# Editing a nanobody against dTDP-4-dehydrorhamnose 3,5-epimerase

The starting design is a 124-residue nanobody that sets all three of its binding loops, the CDRs, against a patch of strands and loops on dTDP-4-dehydrorhamnose 3,5-epimerase. Every structure and binding outcome here is computed rather than measured.

Target sequence: MNVIKTEIPDVLIFEPKVFSDERGFFFESFNQKVFEEAVGRKVKFVQDNHSKSSKGVLRGLHYQLEPYAQAKLVRCMVGEVFDVAVDIRKSSPTFGKWVGVNLSAENKHQLWIPEGFAHGFLVLSNTAEVLYKTNNYYNKENERNIIWNDNTIDIDWPELNINVILSTKDKCASHINKIDYF

Starting nanobody: QVQLVESGGSLVQPGGSLRLSCAASGRPIRRLTVGWFRQAPGKEREFVAAITAHYGSTNYADSAKGRFTLSRDNTKNTVYLQMNSLKPDDTAVYYCAAVRYASNPYNPSSYDYWGQGTQVTVSS

A model of the two together, with the target as the first chain:
Amino acid sequence: MNVIKTEIPDVLIFEPKVFSDERGFFFESFNQKVFEEAVGRKVKFVQDNHSKSSKGVLRGLHYQLEPYAQAKLVRCMVGEVFDVAVDIRKSSPTFGKWVGVNLSAENKHQLWIPEGFAHGFLVLSNTAEVLYKTNNYYNKENERNIIWNDNTIDIDWPELNINVILSTKDKCASHINKIDYF
Amino acid sequence: QVQLVESGGSLVQPGGSLRLSCAASGRPIRRLTVGWFRQAPGKEREFVAAITAHYGSTNYADSAKGRFTLSRDNTKNTVYLQMNSLKPDDTAVYYCAAVRYASNPYNPSSYDYWGQGTQVTVSS
Repeated sequence: MNVIKTEIPDVLIFEPKVFSDERGFFFESFNQKVFEEAVGRKVKFVQDNHSKSSKGVLRGLHYQLEPYAQAKLVRCMVGEVFDVAVDIRKSSPTFGKWVGVNLSAENKHQLWIPEGFAHGFLVLSNTAEVLYKTNNYYNKENERNIIWNDNTIDIDWPELNINVILSTKDKCASHINKIDYF
Repeated sequence: QVQLVESGGSLVQPGGSLRLSCAASGRPIRRLTVGWFRQAPGKEREFVAAITAHYGSTNYADSAKGRFTLSRDNTKNTVYLQMNSLKPDDTAVYYCAAVRYASNPYNPSSYDYWGQGTQVTVSS
């Protein structure tokens, strides 16, 4: 497994070792020992989330507050998404900065998003299935949203020549200047 | 559609300097990750250096560290590769490449747009 650092040091991209022959491919999509060596700490994933979404669906930006903060390991099983992490740790030197990467079934890349980040993705393919592991359970009372097109964060979402498709919560989310920070 | 045009390649003596330019059109350069790759005859295309979209972080191959410097001019929509202390081993066609977002900036497969290349020759 190759570990690629991003412009935000705590956010990592994992490139798995893929073994291929005439029958198809095999790779370890998750190995706890290898993962923990890469991130430099113990992480216990307790919940897997799986979604299927159509082109132009945008989910995010989402996070949960302490004590229900979530770290996420995100991969795309089918299709392709633009996956984004935004640093919302108030004292961080990278506060308000973002990292975006293409995750796809073809590239098999994974994005590691620690606690203190908001997460979202835009579906680029006709359909996409996203799976991510979290180290904490869903908690409705500590769930928070940030508006996807916040002008301060200024995420450079790919243009799809269609309107993005958002849930009501994501459409009505707060700007970064009015959220609960980490 | 992004288009990239390299310029600045020439013949130089060992120890000399060159500045390569990569002029982009179709998208602001600050919204592109731009990489430089090179290919010597009979060899695979290899990573030289990259500058990331938006925040402009730079990465260099070990062979380039300390000798080559990337810079970006947003008003001219151009990335520059300043190459100093050139060696015969630096002789290659140098390619500019761009992508909106690269998961692995060291890998040529991460880049969507490629220039035509510019020849750098360092006489031995």

Numbering runs sequentially along each chain and follows no antibody scheme. In CDR1, Arg27 and Arg31 form salt bridges with target Asp156. In CDR2, Thr52, Tyr55 and Ser57 gather around target Glu7, while His54 rests against target Trp98 and Asp156. In CDR3, Arg100 and Tyr101 also engage that aspartate, Ser103 meets target Ile13 and His109, and Asn104 meets target Ile4 and Glu15.

Each variant is compared with the best design so far, called the working design.

## R31D+Y55L

Predicted affinity for R31D+Y55L is severely compromised. In the starting design, Arg31 pairs with target Asp156, while Tyr55 lies against target Glu7 and Lys97 and hydrogen-bonds to the backbone of Trp98. The variant cannot be placed reliably on the target. Aspartate could repel Asp156, and leucine lacks tyrosine's ring and hydroxyl, so either edit might be responsible. Neither is kept.

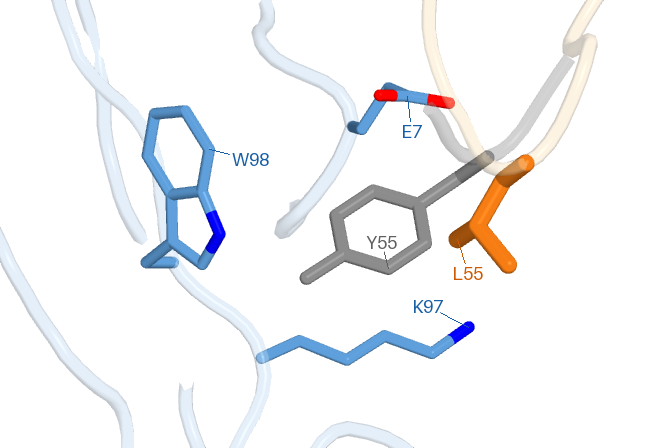
Y55L, overlaid on the earlier design's pose, with the old side chain gray, the new one orange, and target Glu7, Lys97 and Trp98 blue. The close-ups each come from a single predicted structure, whose polar contacts are dashed; some don't hold up in repeat predictions, and the text doesn't count them.

## S57M

The sequence containing S57M is predicted to bind more tightly. Ser57 in CDR2 touches target Glu7 and hydrogen-bonds to it through both side chain and backbone. Methionine gives up those bonds but lies against target Thr6 as well as Glu7, suggesting that its extra reach outweighs the loss. This becomes the working design.

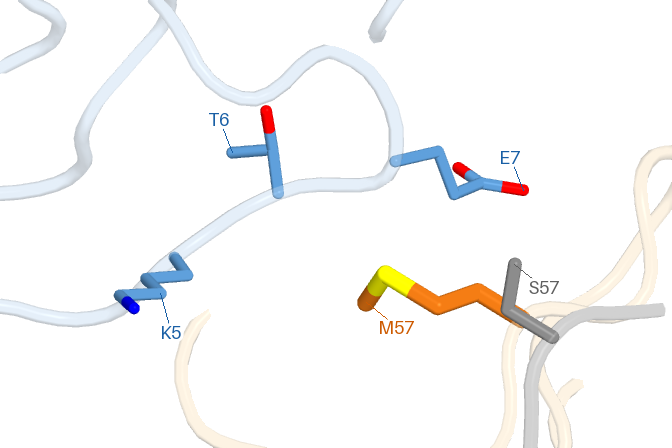
S57M beside target Lys5, Thr6 and Glu7.

## N104Y

The N104Y variant is expected to leave the nanobody less able to bind. Asn104 in CDR3 touches target Ile4 and hydrogen-bonds to Glu15. Tyrosine keeps Ile4 and reaches target His109, but drops the hydrogen bond. Nearby, binder Arg100, Tyr101 and Ser103 also lose contacts, as though the bulky ring shifts the loop. Asn104 stays.

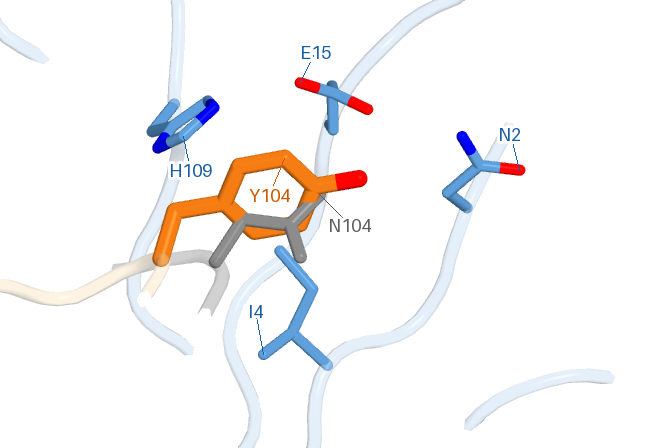
N104Y with target Asn2, Ile4, Glu15 and His109.

## A53R

The binder is changed by A53R, and modelled binding is impaired. Ala53 in CDR2 only grazes target Glu7, whereas arginine settles against target Trp98. Meanwhile, binder Arg100 loses its salt bridge to target Asp156 and its hydrogen bond to the Trp157 backbone. The new contact apparently costs more than it brings, and alanine remains.

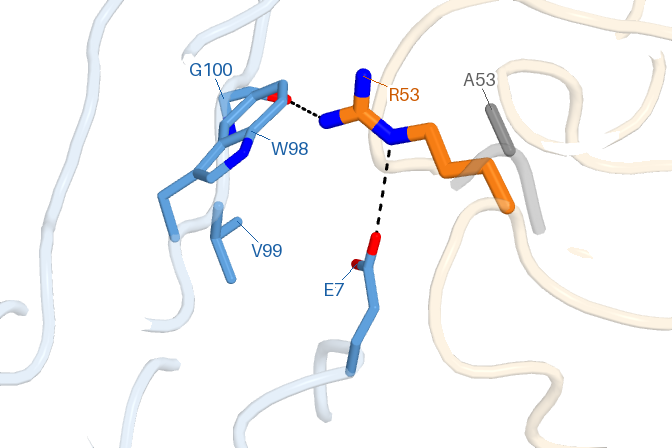
A53R near target Glu7, Trp98, Val99 and Gly100.

## Y55M+M57Y

For Y55M+M57Y, computed affinity falls sharply. The edits exchange two CDR2 side chains: Tyr55, which contacts target Glu7, Lys97 and Trp98, and Met57, which covers target Thr6 and Glu7. No dependable bound arrangement emerges. A tyrosine two positions along seems unable to stand in for the original, though the two effects cannot be separated. The swap is dropped.

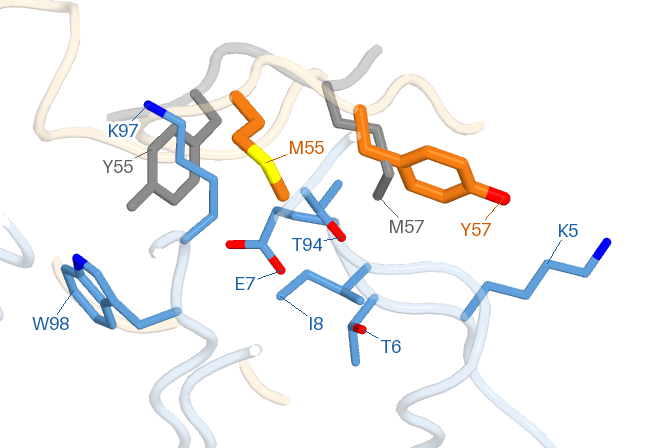
Y55M+M57Y among target residues including Thr6, Glu7, Lys97 and Trp98.

## M57T+V99I

With M57T+V99I, the nanobody is predicted to bind more loosely. Threonine hydrogen-bonds to target Glu7 but no longer reaches Thr6, and binder Arg100 loses a salt bridge to target Glu159. Position 99 in CDR3 makes no lasting target contact as valine or isoleucine. The shorter side chain at 57 is a plausible cause, although Ile99 could act indirectly. Neither edit carries forward.

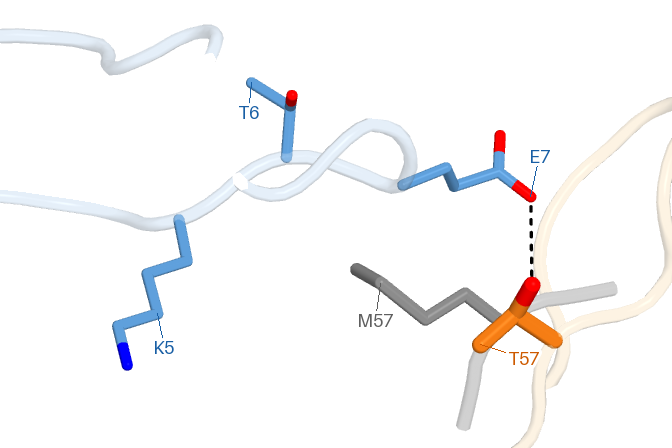
M57T beside target Lys5, Thr6 and Glu7.

## M57N+R100N

The M57N+R100N variant is expected to be far less able to bind. In the working design, Arg100 bridges target Asp156 and Glu159 and hydrogen-bonds to the Trp157 backbone, while Met57 lies along target Thr6 and Glu7. Asparagine shortens both side chains and removes a positive charge facing an acidic loop. That may explain why the variant finds no convincing position on the target. Both edits are discarded.

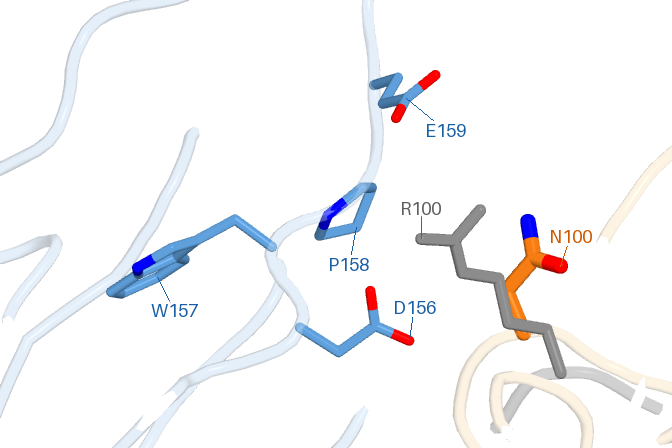
R100N with target Asp156, Trp157, Pro158 and Glu159.

## Y55I

The binder receives Y55I alone, and a large predicted impairment follows. Tyr55 rests against target Glu7, Lys97 and Trp98 and hydrogen-bonds to the last of these. With isoleucine, the complex is too uncertain for contacts to be read. This edit isolates position 55 and suggests that a branched hydrocarbon cannot replace a flat ring tipped with a hydroxyl. Tyr55 stays.

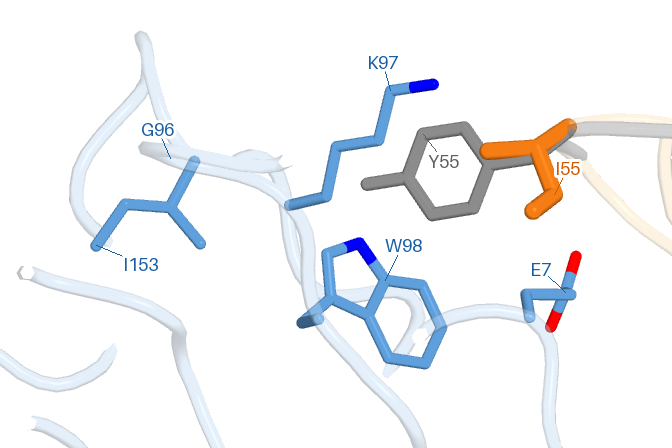
Y55I, overlaid on the earlier design's pose, with target Glu7, Gly96, Lys97, Trp98 and Ile153.

## M57Q+N104S

Modelled affinity for M57Q+N104S is much reduced. Gln57 keeps methionine's contact with target Glu7 but misses Thr6. Ser104 lacks asparagine's hydrogen bond to target Glu15 and only brushes Ile4, while binder Ser103 lets go of target Ile13 and His109. Gains in CDR1, including a salt bridge from Arg30 to target Asp154, apparently cannot offset losses in the other two loops. The working design still carries only S57M.

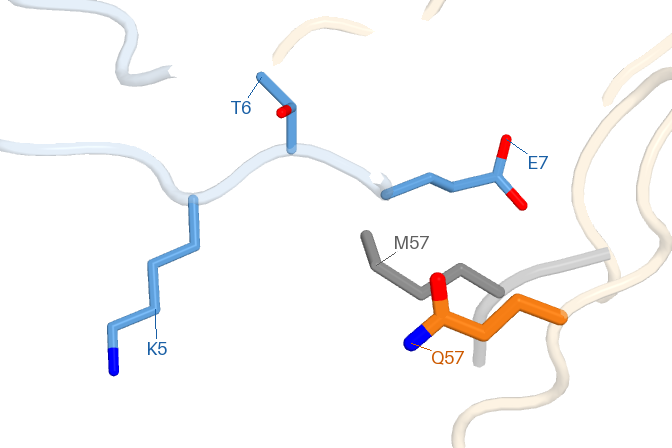
M57Q beside target Lys5, Thr6 and Glu7.

## P28S+M57R

The sequence containing P28S+M57R is predicted to hold the target more tightly. Where methionine simply lies against target Thr6 and Glu7, Arg57 hydrogen-bonds to the Thr6 backbone, stays against Glu7 and bonds to it through its own backbone. Position 28 in CDR1 has no stable target contact before or after.

CDR3 changes too. Ala102 gains a backbone-to-backbone hydrogen bond with target Gly100, Tyr101 reaches target Asn102, and Asn104 presses against target Glu15. Some contacts made by binder Tyr55, Tyr101 and Ser103 disappear. Arginine's length and hydrogen-bond donors offer a likely explanation, but removing a proline could also matter, so the credit belongs to the pair. Both edits enter the working design.

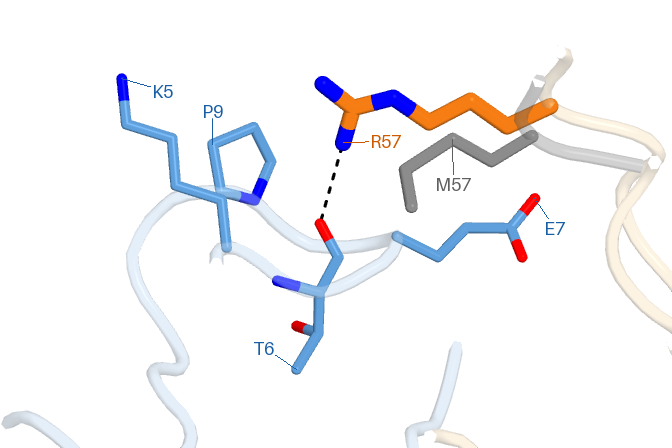
M57R with target Lys5, Thr6, Glu7 and Pro9.

## Y55W+P105H

Y55W+P105H is expected to leave the nanobody much less able to bind. Beforehand, Tyr55 touches target Glu7 and Lys97 and bonds to the Trp98 backbone, while Pro105 in CDR3 just skims target Ile4. Afterward, there is no trustworthy pose. Tryptophan may be too large for the tyrosine's place, or losing proline may loosen CDR3. Neither edit is retained.

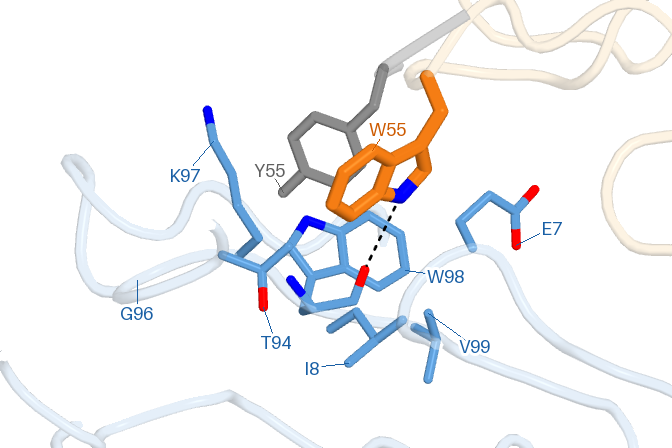
Y55W among target residues including Glu7, Lys97 and Trp98.

## R57H

The edit is R57H, and predicted binding suffers badly. Histidine still touches target Glu7 but loses arginine's hydrogen bonds to that residue and to the Thr6 backbone. CDR3 also loses its bonds to target Gly100 and Glu15, despite gaining one to His109. The short ring probably cannot span the distance that arginine does, so Arg57 remains.

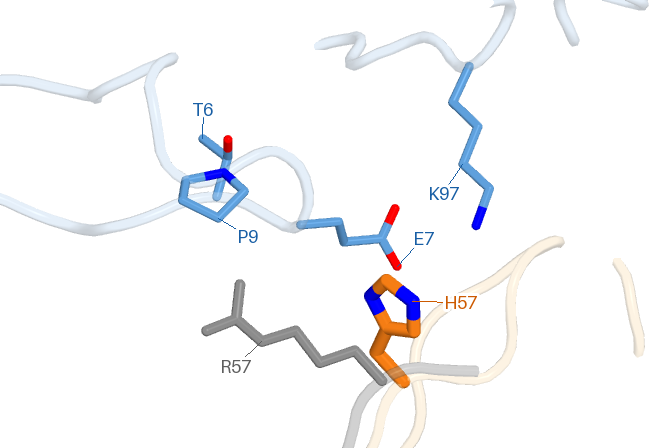
R57H with target Thr6, Glu7, Pro9 and Lys97.

## A102R+P105D

Computed affinity for A102R+P105D is heavily compromised. Ala102 sits close enough to a target strand to bond backbone to backbone with Gly100, whereas Pro105 hardly meets target Ile4. The variant's placement is unresolved. A bulky arginine could obstruct that close approach, and aspartate could alter the loop's shape, but neither is tested alone. The working design is unchanged.

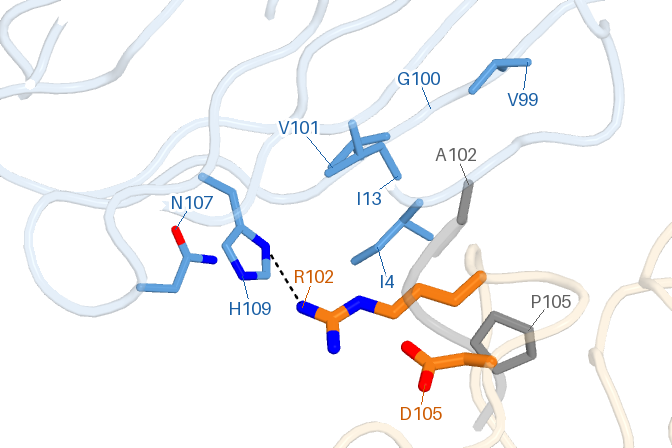
A102R+P105D near target residues including Ile4, Ile13, Gly100 and His109.

## R100Y

Carrying R100Y, the nanobody is predicted to bind far more loosely. In the current working design, Arg100 leans on target Pro158, and tyrosine does the same. The differences lie elsewhere: binder Arg27 and Arg31 lose their salt bridges to target Asp156, although Arg31 and His54 gain hydrogen bonds. The local contact does not explain the result, which may reflect a poorer fit around the acidic loop. Arg100 is kept.

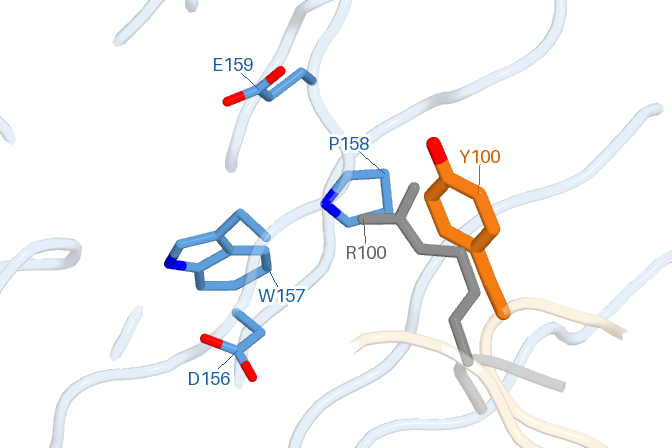
R100Y with target Asp156, Trp157, Pro158 and Glu159.

## Y101R

The Y101R variant is expected to lose much of its ability to bind. Tyr101 in CDR3 lies against target Phe82 and Asn102, and arginine keeps only Asn102. Binder His54, Arg57 and Arg100 also lose contacts, while Arg31 gains a salt bridge to target Asp154. A flexible, charged side chain seems a poor partner for the Phe82 ring, and the edit is dropped.

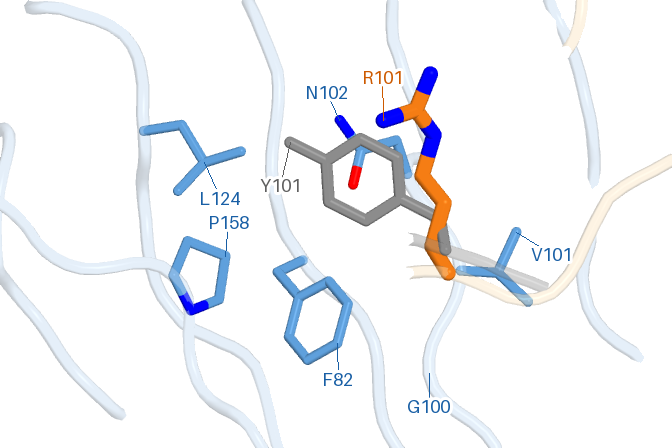
Y101R among target residues including Phe82, Asn102 and Leu124.

## Y101L

The binder is changed by Y101L, with a steep decline in modelled binding. Leucine keeps target Phe82 and picks up Trp98, but misses Asn102. Hydrogen bonds from binder Arg57, Ala102 and Asn104 are lost as well. Hydrophobic contact alone appears insufficient, and tyrosine's length and flat shape may help seat the loop. Tyr101 stays.

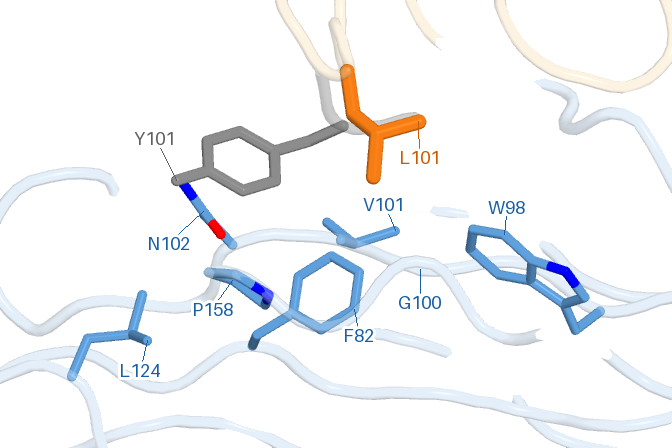
Y101L among target residues including Phe82, Trp98 and Asn102.

## The final design: P28S+S57R

The best design differs from the start by P28S+S57R, with position 57 passing through methionine on the way. It is predicted to bind far better than the starting nanobody, with moderate confidence in the modelled interface.

Final nanobody: QVQLVESGGSLVQPGGSLRLSCAASGRSIRRLTVGWFRQAPGKEREFVAAITAHYGRTNYADSAKGRFTLSRDNTKNTVYLQMNSLKPDDTAVYYCAAVRYASNPYNPSSYDYWGQGTQVTVSS

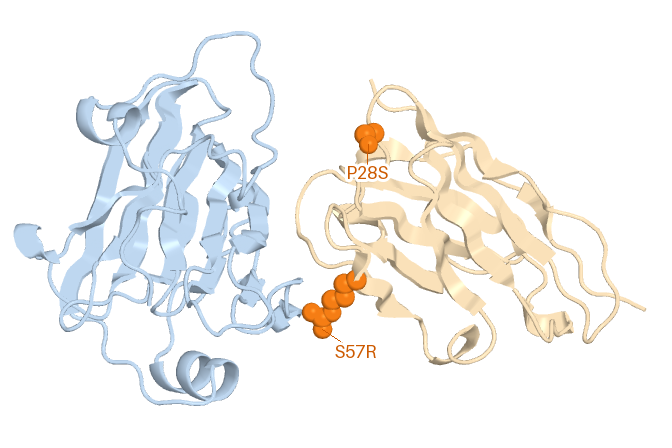
The whole final complex, with the target pale blue, the binder pale orange, and the side chains changed by P28S+S57R as orange spheres.

## What this target wants from a binder

Around target Thr6 and Glu7, the predictions favor a long, flexible side chain at binder position 57 that reaches both residues. Methionine does so through packing, and arginine, introduced together with Ser28, adds hydrogen bonds. At binder position 55 they favor tyrosine, lying against target Glu7 and Lys97 and bonding to the Trp98 backbone.

Along the target's strands, the favored CDR3 offers aromatic Tyr101 to target Phe82 and Asn102, small Ala102 to the Gly100 backbone, and the compact amide of Asn104 to Ile4 and Glu15. At the acidic loop, the models favor arginines, with binder Arg27 and Arg31 pairing with target Asp156 and binder Arg100 resting on target Pro158.

The predictions argue against replacing binder Tyr55, Arg100 or Tyr101, and against histidine at 57, arginine at 53 or tyrosine at 104. Evidence for keeping Arg31, Ala102 and Pro105 is less direct, since each changes only in a paired edit. Across this surface, a new contact tends to be a poor trade when it displaces established hydrogen bonds or salt bridges elsewhere in the interface.